# Variants of a minibinder against an HPr family phosphocarrier protein

The target was an HPr family phosphocarrier protein from Eubacteriales.

Target sequence: MKTYVIHLDTVQNLKDYLYMLGSFSFTGIVATDCANVQPEDILSLFDRCSDGTFVLMVQGCEEQVLESMEKYLEDCGLVCHNKKTA

Starting binder sequence: NNSPAQKKRDLKKLEAMNKDAKKAKRTADKVKASGSPKLLKELEAVLDKIFERHSLKELIRMAKSKDKEVRKLGKKVLRLLTEAITINKKASQ

A model of the two together, with the target as the first chain:
Amino acid sequence: MKTYVIHLDTVQNLKDYLYMLGSFSFTGIVATDCANVQPEDILSLFDRCSDGTFVLMVQGCEEQVLESMEKYLEDCGLVCHNKKTA
Amino acid sequence: NNSPAQKKRDLKKLEAMNKDAKKAKRTADKVKASGSPKLLKELEAVLDKIFERHSLKELIRMAKSKDKEVRKLGKKVLRLLTEAITINKKASQ
Repeated sequence: MKTYVIHLDTVQNLKDYLYMLGSFSFTGIVATDCANVQPEDILSLFDRCSDGTFVLMVQGCEEQVLESMEKYLEDCGLVCHNKKTA
Repeated sequence: NNSPAQKKRDLKKLEAMNKDAKKAKRTADKVKASGSPKLLKELEAVLDKIFERHSLKELIRMAKSKDKEVRKLGKKVLRLLTEAITINKKASQ
């Protein structure tokens, strides 16, 4: 299981995220403080996550697909460094 | 903030965003119905202008506003944008 801290700052970021969901075959959830949200449920996702930042948990994905998906996420600038702030 | 002046500014931004999002959704619906390459180019142009003109961060803030009117319109705009982008992706495959 792999986790990614996703940050959507611009409308272009939202487009790239939605394209990622449609381009790569994987199963996963978005983890929130209150409940898990399906990655494609944008309204629930933003309702529960602050400032367009959320954790995507990839539960099932072939290794080749995951490698391509990681590269896509990095190339589009969707992945934050894991940061903890006080 | 939640001042009356801030609410007026938020609604003004949302009205502009809503106009653009509605145009994107109407164009997307025509693309879905026809598959026209010309309409697909038009949809892409509309979305590109939205990407340049509007802040997603501000849209999310307004969609989570404590003010019911601002929140409702912000969520509507976000839904319209998401639908238009999804259609654009499918038509581009």

All structures and outcomes described here were predicted by computer, and none was tested in the laboratory.

## F51I

The F51I mutant, edited in binder helix 2, ranked far higher than the starting design and became the baseline. With Phe51, the binder could not be placed on the target with confidence, whereas Ile51 settled against the target's Val11 and Gln12. A compact aliphatic side chain may have fitted where a ring could not, although there was no reliable starting pose for comparison.

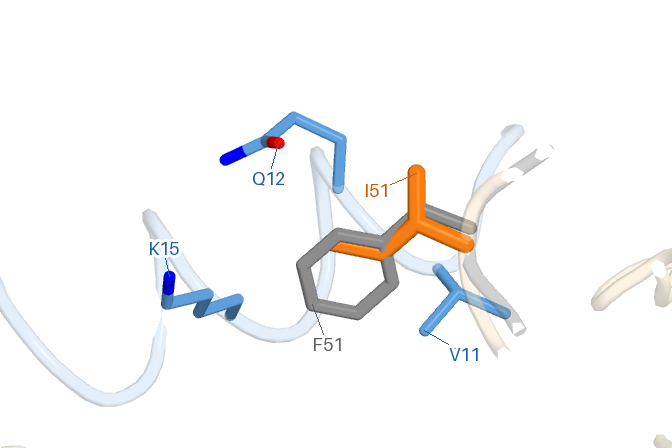
F51I beside target Val11, Gln12 and Lys15, with the old side chain in gray, the new one in orange and target residues in blue. These views use one predicted model apiece and draw its polar contacts as dashes; only those that persist from model to model count as bonds in the text.

## I50L

At the neighboring binder position, I50L had a negative predicted effect and was not kept. Both isomers touched the target's Val11, and binder Leu81 even gained a contact with target Leu14. The contacts did not explain the decline.

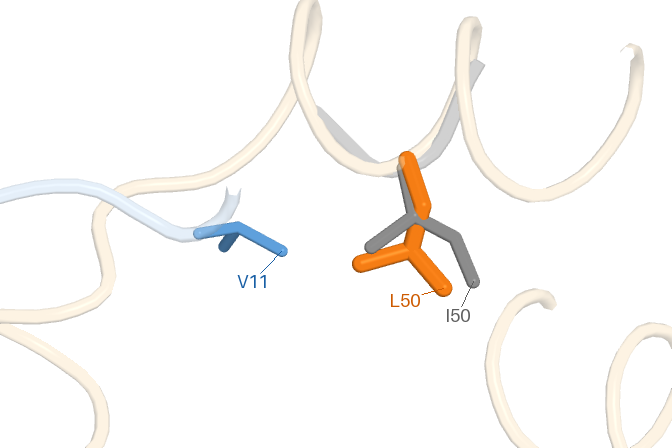
I50L shown with target Val11.

## L78W

L78W, in binder helix 4, ranked far lower than the baseline. Leu78 had rested on a hydrophobic patch formed by the target's Ile42, Leu43 and Phe46. Tryptophan kept these partners and also reached Leu14, but binder Thr82 lost touch with target Leu18 and Ile42. The bulky indole probably made room for itself at the expense of the next helical turn.

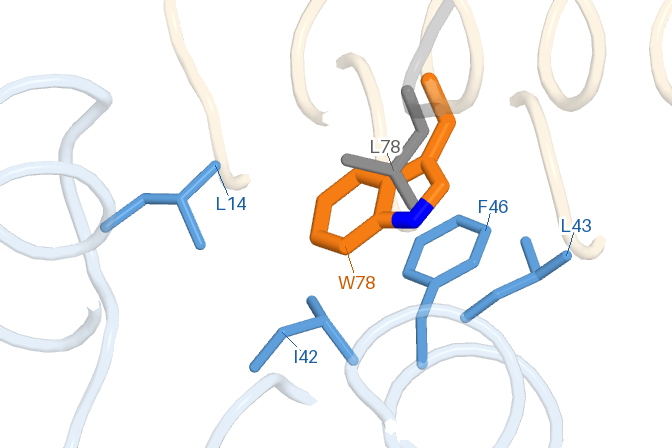
L78W among target Leu14, Ile42, Leu43 and Phe46.

## I51K

The predicted effect of I51K was strongly negative, so isoleucine stayed. Lysine preserved the packing against target Val11 and Gln12 and added a hydrogen bond to Gln12, but it brought a positive charge close to the target's Lys15. Repulsion between the lysines plausibly outweighed the new bond.

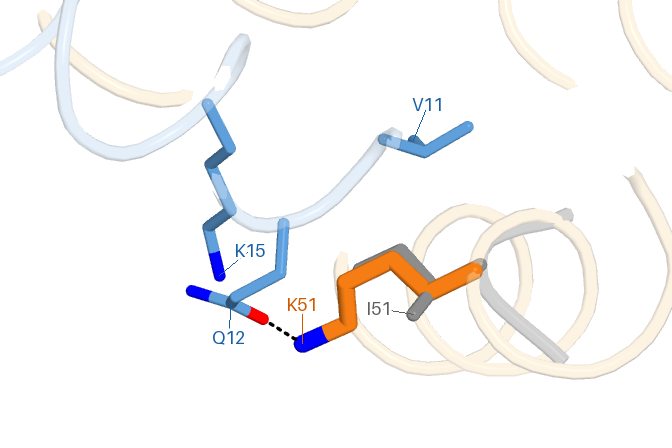
I51K near target Val11, Gln12 and Lys15.

## L78M

The L78M mutant ranked about level with the baseline, which retained Leu78. Methionine covered the same target residues as leucine: Ile42, Leu43 and Phe46. Being flexible, nonpolar and similar in volume, it apparently suited the patch without adding anything.

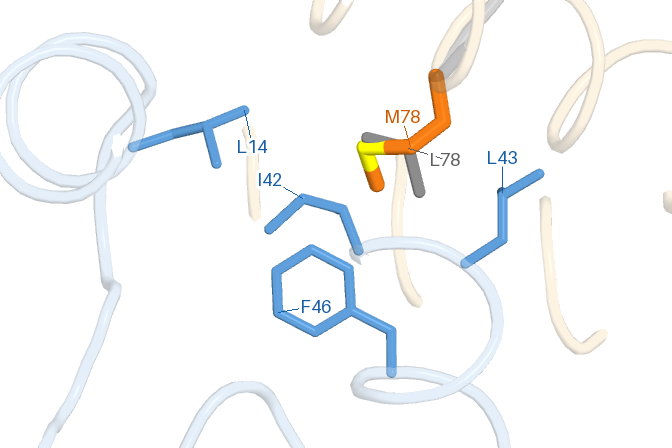
L78M with target Leu14, Ile42, Leu43 and Phe46.

## L78F

With L78F, the design ranked lower. Phenylalanine kept target Ile42 and Leu43 but exchanged Phe46 for Leu14, while binder Thr82 parted from target Ile42. Both aromatic replacements had thus disturbed Thr82, and the larger had cost more, suggesting limited room at position 78.

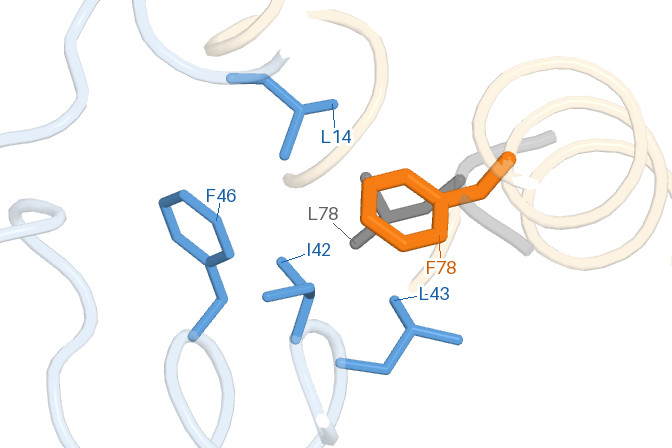
L78F alongside target Leu14, Ile42, Leu43 and Phe46.

## T82F

T82F, one turn farther along binder helix 4, had a large negative predicted effect. The ring met the target's Leu18 and Ile42, as threonine had, but binder Leu78 no longer reached Ile42. Positions 78 and 82 appeared to share a confined space, so that a ring at either one displaced the other side chain.

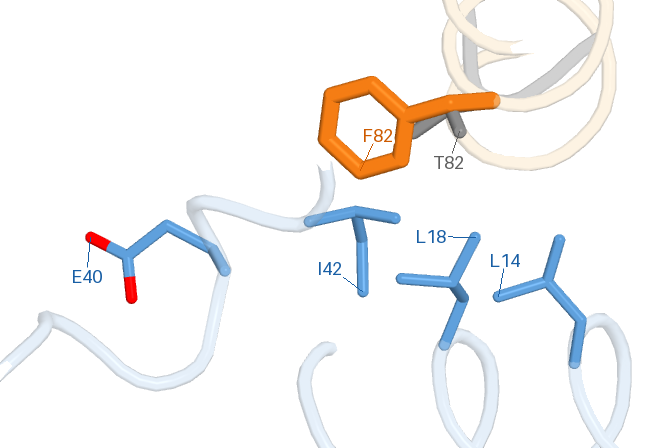
T82F with target Leu14, Leu18, Glu40 and Ile42.

## I60L

In binder helix 3, I60L left the ranking essentially unchanged and was not adopted. Either side chain lay against target Phe46. Nearby, binder Lys64 moved its hydrogen bond from the backbone of target Phe46 to that of Asp47 and picked up a contact with Ser50, with no evident net benefit.

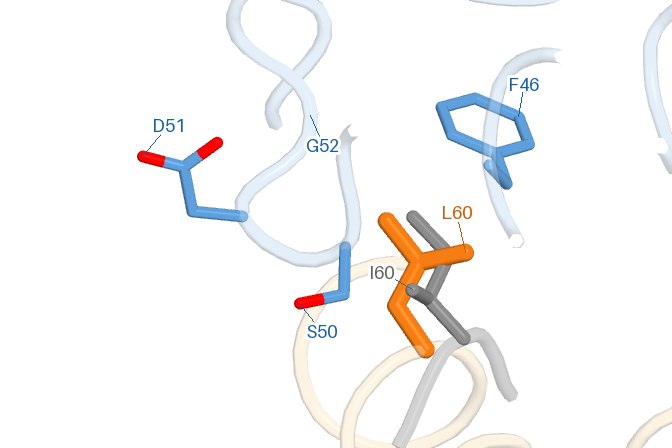
I60L beside target Phe46, Ser50, Asp51 and Gly52.

## I85Q

The I85Q mutant, edited in binder helix 4, ranked far lower. Like isoleucine, glutamine lay against the target's Leu14, Lys15 and Leu18, and it added a hydrogen bond to the backbone of Val11. An amide placed among leucines must give up favorable interactions with water, a cost that this bond probably failed to repay.

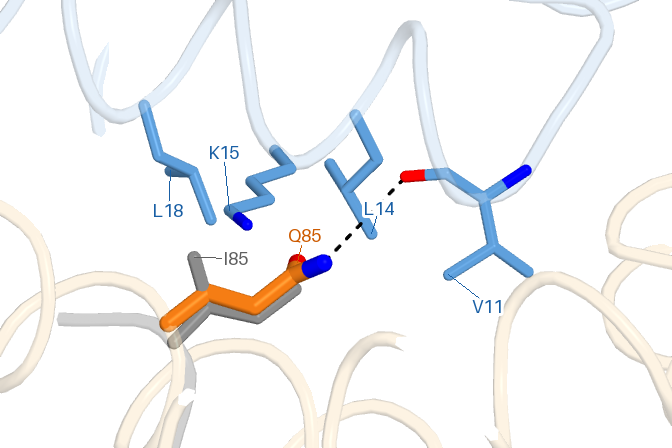
I85Q among target Val11, Leu14, Lys15 and Leu18.

## I51D

I51D ranked lower than the baseline. Aspartate maintained the contacts with target Val11 and Gln12 and hydrogen-bonded to their backbone, while binder Asp48 formed a salt bridge with target Lys15. However, binder Leu56 came away from target Val11, and the polar gains may not have offset the poorer hydrophobic packing. The penalty was milder than for lysine, consistent with the positive charge on nearby Lys15.

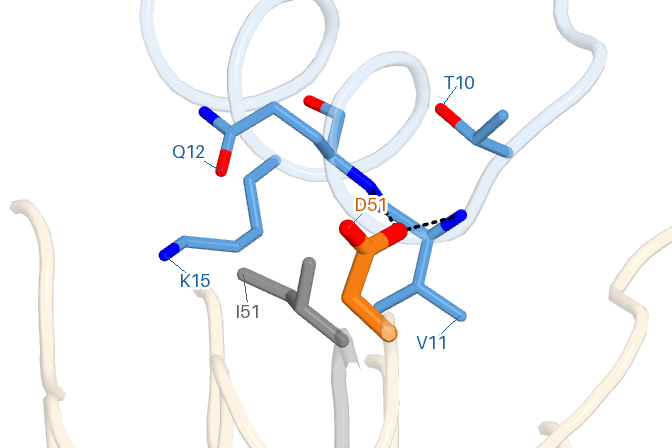
I51D near target Thr10, Val11, Gln12 and Lys15.

## L56W

For L56W, in binder helix 3, the predicted effect was strongly negative. Leu56 had nestled between the target's loop residues Leu8, Asp9 and Thr10 and its helical residues Val11 and Leu14. With tryptophan, no reliable arrangement of the complex emerged. The indole was most likely too large for this junction.

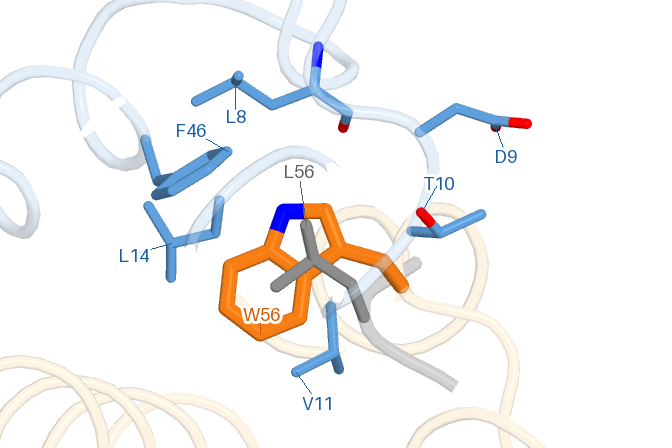
L56W with target Leu8, Asp9, Thr10, Val11, Leu14 and Phe46.

## K64N

K64N, also in helix 3, ranked higher and joined F51I in the baseline. Asparagine preserved the hydrogen bond to the backbone of target Phe46 but gave up lysine's contact with Asp47. Meanwhile, binder Leu56 reached target Phe46, and binder Ile60 reached target Ser50. The shorter side chain may have let the helix sit more snugly while supplying the same bond.

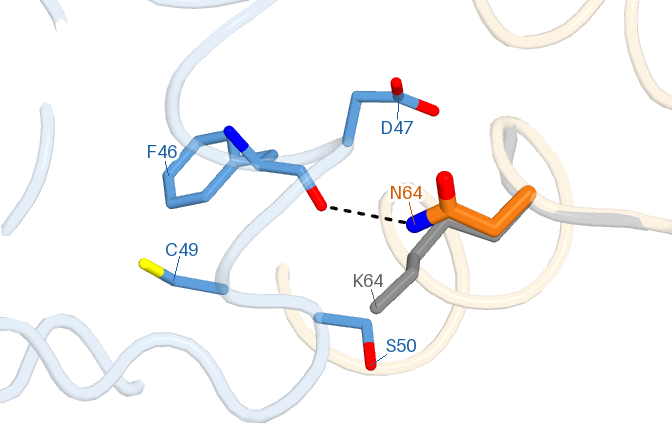
K64N beside target Phe46, Asp47, Cys49 and Ser50.

## I50Q

Against the updated baseline, I50Q had a negative predicted effect. Isoleucine had leaned on the target's Val11, whereas glutamine only grazed it. Reduced nonpolar coverage of that valine was a plausible cause.

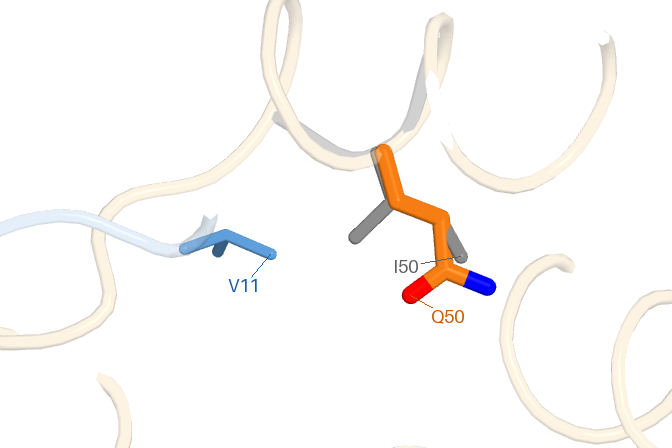
I50Q next to target Val11.

## L56S

The L56S mutant ranked far lower. Serine hydrogen-bonded to the target backbone at Leu8, Asp9 and Thr10, but its packing shrank to Thr10 and Val11, whereas leucine had also covered Leu8, Asp9, Leu14 and Phe46. New contacts from binder Lys57 to target Asp9 and from binder Asn64 to target Ser50 did not rescue it. A small polar group seemingly left this site underfilled.

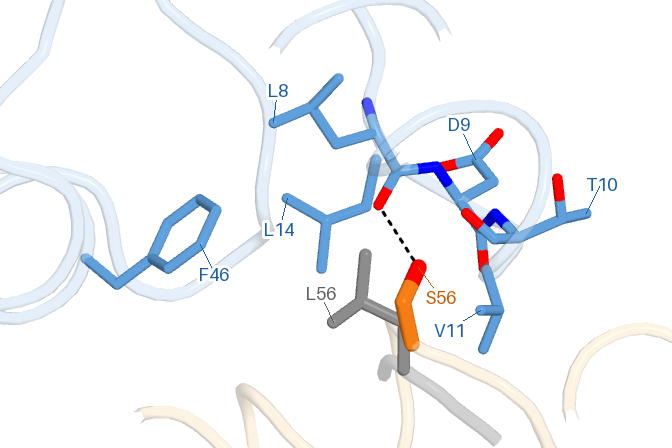
L56S among target Leu8, Asp9, Thr10, Val11, Leu14 and Phe46.

## I60Y

A large negative predicted effect followed from I60Y. Tyrosine retained isoleucine's contacts with target Phe46 and Ser50 and extended to Asp51 and Gly52. Since leucine had been tolerated, the ring may have crowded this target loop despite touching more of it.

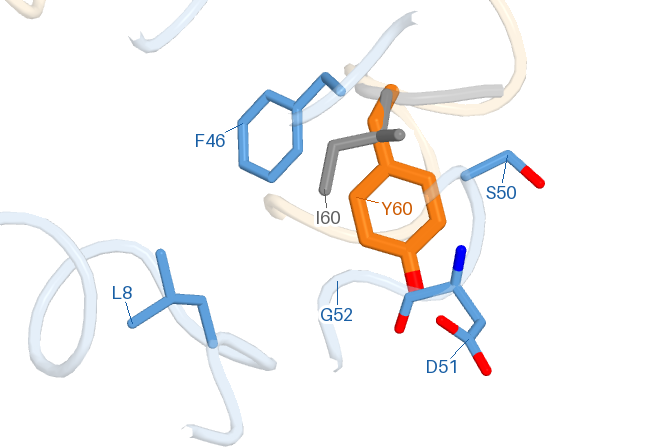
I60Y with target Leu8, Phe46, Ser50, Asp51 and Gly52.

## L56T

L56T ranked far lower than the baseline. Thr56 made a backbone-to-backbone hydrogen bond with target Asp9 and bonded to the backbone of Thr10, but only Thr10 remained of leucine's packing partners. Binder Lys57 and Asn64 again gained contacts with target Asp9 and Ser50, respectively. As with serine, hydrogen bonds appeared to be a poor substitute for hydrophobic filling.

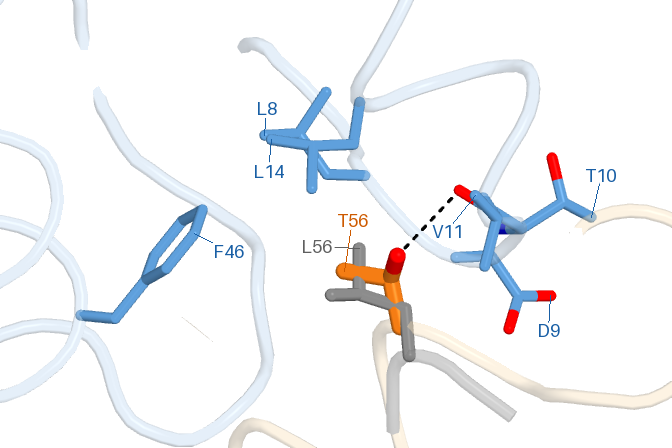
L56T alongside target Leu8, Asp9, Thr10, Val11, Leu14 and Phe46.

## K89I

The predicted effect of K89I, near the end of binder helix 4, was positive, and the edit was carried forward with F51I and K64N. Lysine had touched the target's Tyr19 and Gly22, whereas isoleucine lay against Leu18 and Tyr19. A branched nonpolar side chain probably matched this leucine and aromatic ring better than a flexible, charged one.

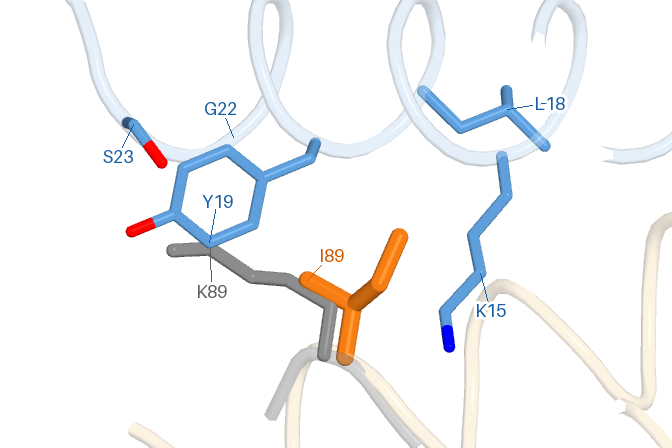
K89I near target Lys15, Leu18, Tyr19, Gly22 and Ser23.

## I60F

With I60F, the design ranked far lower. Phenylalanine stayed on target Phe46, lost Ser50 and reached Leu8, Asp51 and Gly52. Because it lacks tyrosine's hydroxyl yet fared similarly, the bulk of the ring was the likelier problem in both mutants.

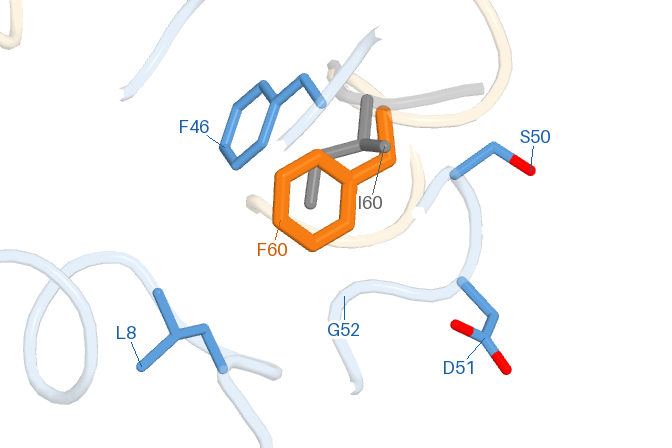
I60F beside target Leu8, Phe46, Ser50, Asp51 and Gly52.

## I50Y

I50Y had a roughly neutral predicted effect and was not retained. Tyrosine contacted target Val11 as isoleucine had, although binder Lys57 lost its backbone hydrogen bond with target Asp9. Position 50 thus accepted a large ring after faring worse with leucine, a pattern that neither size nor hydrophobicity alone explained.

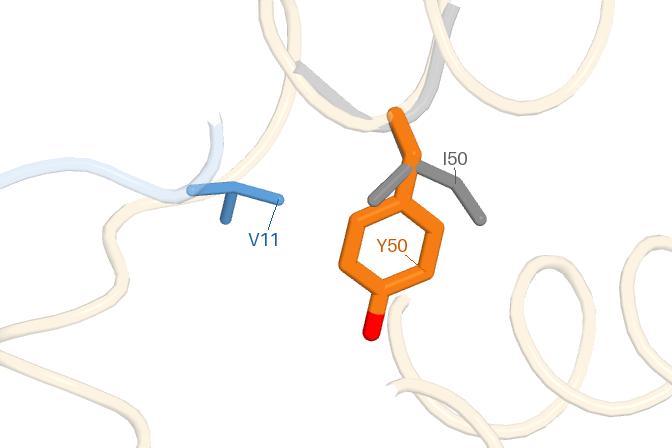
I50Y shown with target Val11.

## The design combining F51I, K64N and K89I

The best design overall carried F51I, K64N and K89I. It ranked far higher than the start, and its interface was predicted with confidence.

Final binder sequence: NNSPAQKKRDLKKLEAMNKDAKKAKRTADKVKASGSPKLLKELEAVLDKIIERHSLKELIRMANSKDKEVRKLGKKVLRLLTEAITINIKASQ

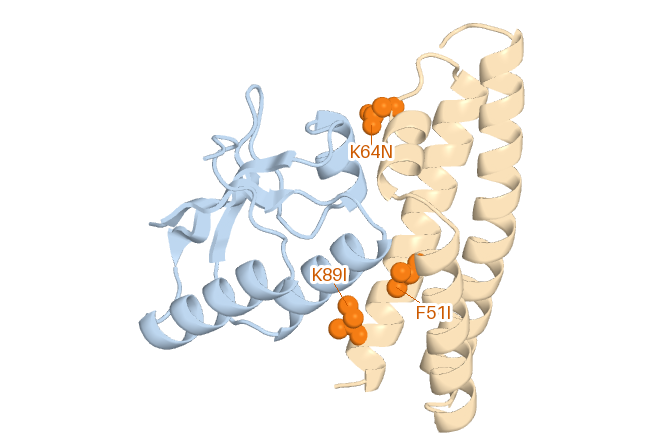
The whole final complex, with the target in pale blue, the binder in pale orange and the side chains changed by F51I, K64N and K89I as orange spheres.

## What the predictions favored for this target

The predictions favored an interface built mainly from medium-sized aliphatic side chains. Binder Leu56 filled the junction between the target's Leu8 loop and Val11, Leu14 and Phe46, and none of its replacements was tolerated. Binder Ile51 covered target Val11 and Gln12, supported by isoleucine or tyrosine at position 50, while isoleucine or leucine at position 60 met target Phe46. Along binder helix 4, leucine or methionine at 78 and the small Thr82 suited the patch around target Ile42, and isoleucines at 85 and 89 suited the target helix from Leu14 to Tyr19.

Polar interactions complemented this core. The short Asn64 was preferred to lysine for bonding to the backbone of target Phe46. In the final model, binder Lys57 also paired backbone to backbone with target Asp9, and binder Lys75 formed a salt bridge with target Asp47, although neither position was varied.

The predictions argued against aromatic rings at binder positions 51, 56, 60, 78 and 82, against polar replacements at 56 and 85, and against leucine or glutamine at 50. They also disfavored charge at 51, especially a positive one near target Lys15. Extra hydrogen bonds did not make up for replacing a well-fitted hydrophobic side chain.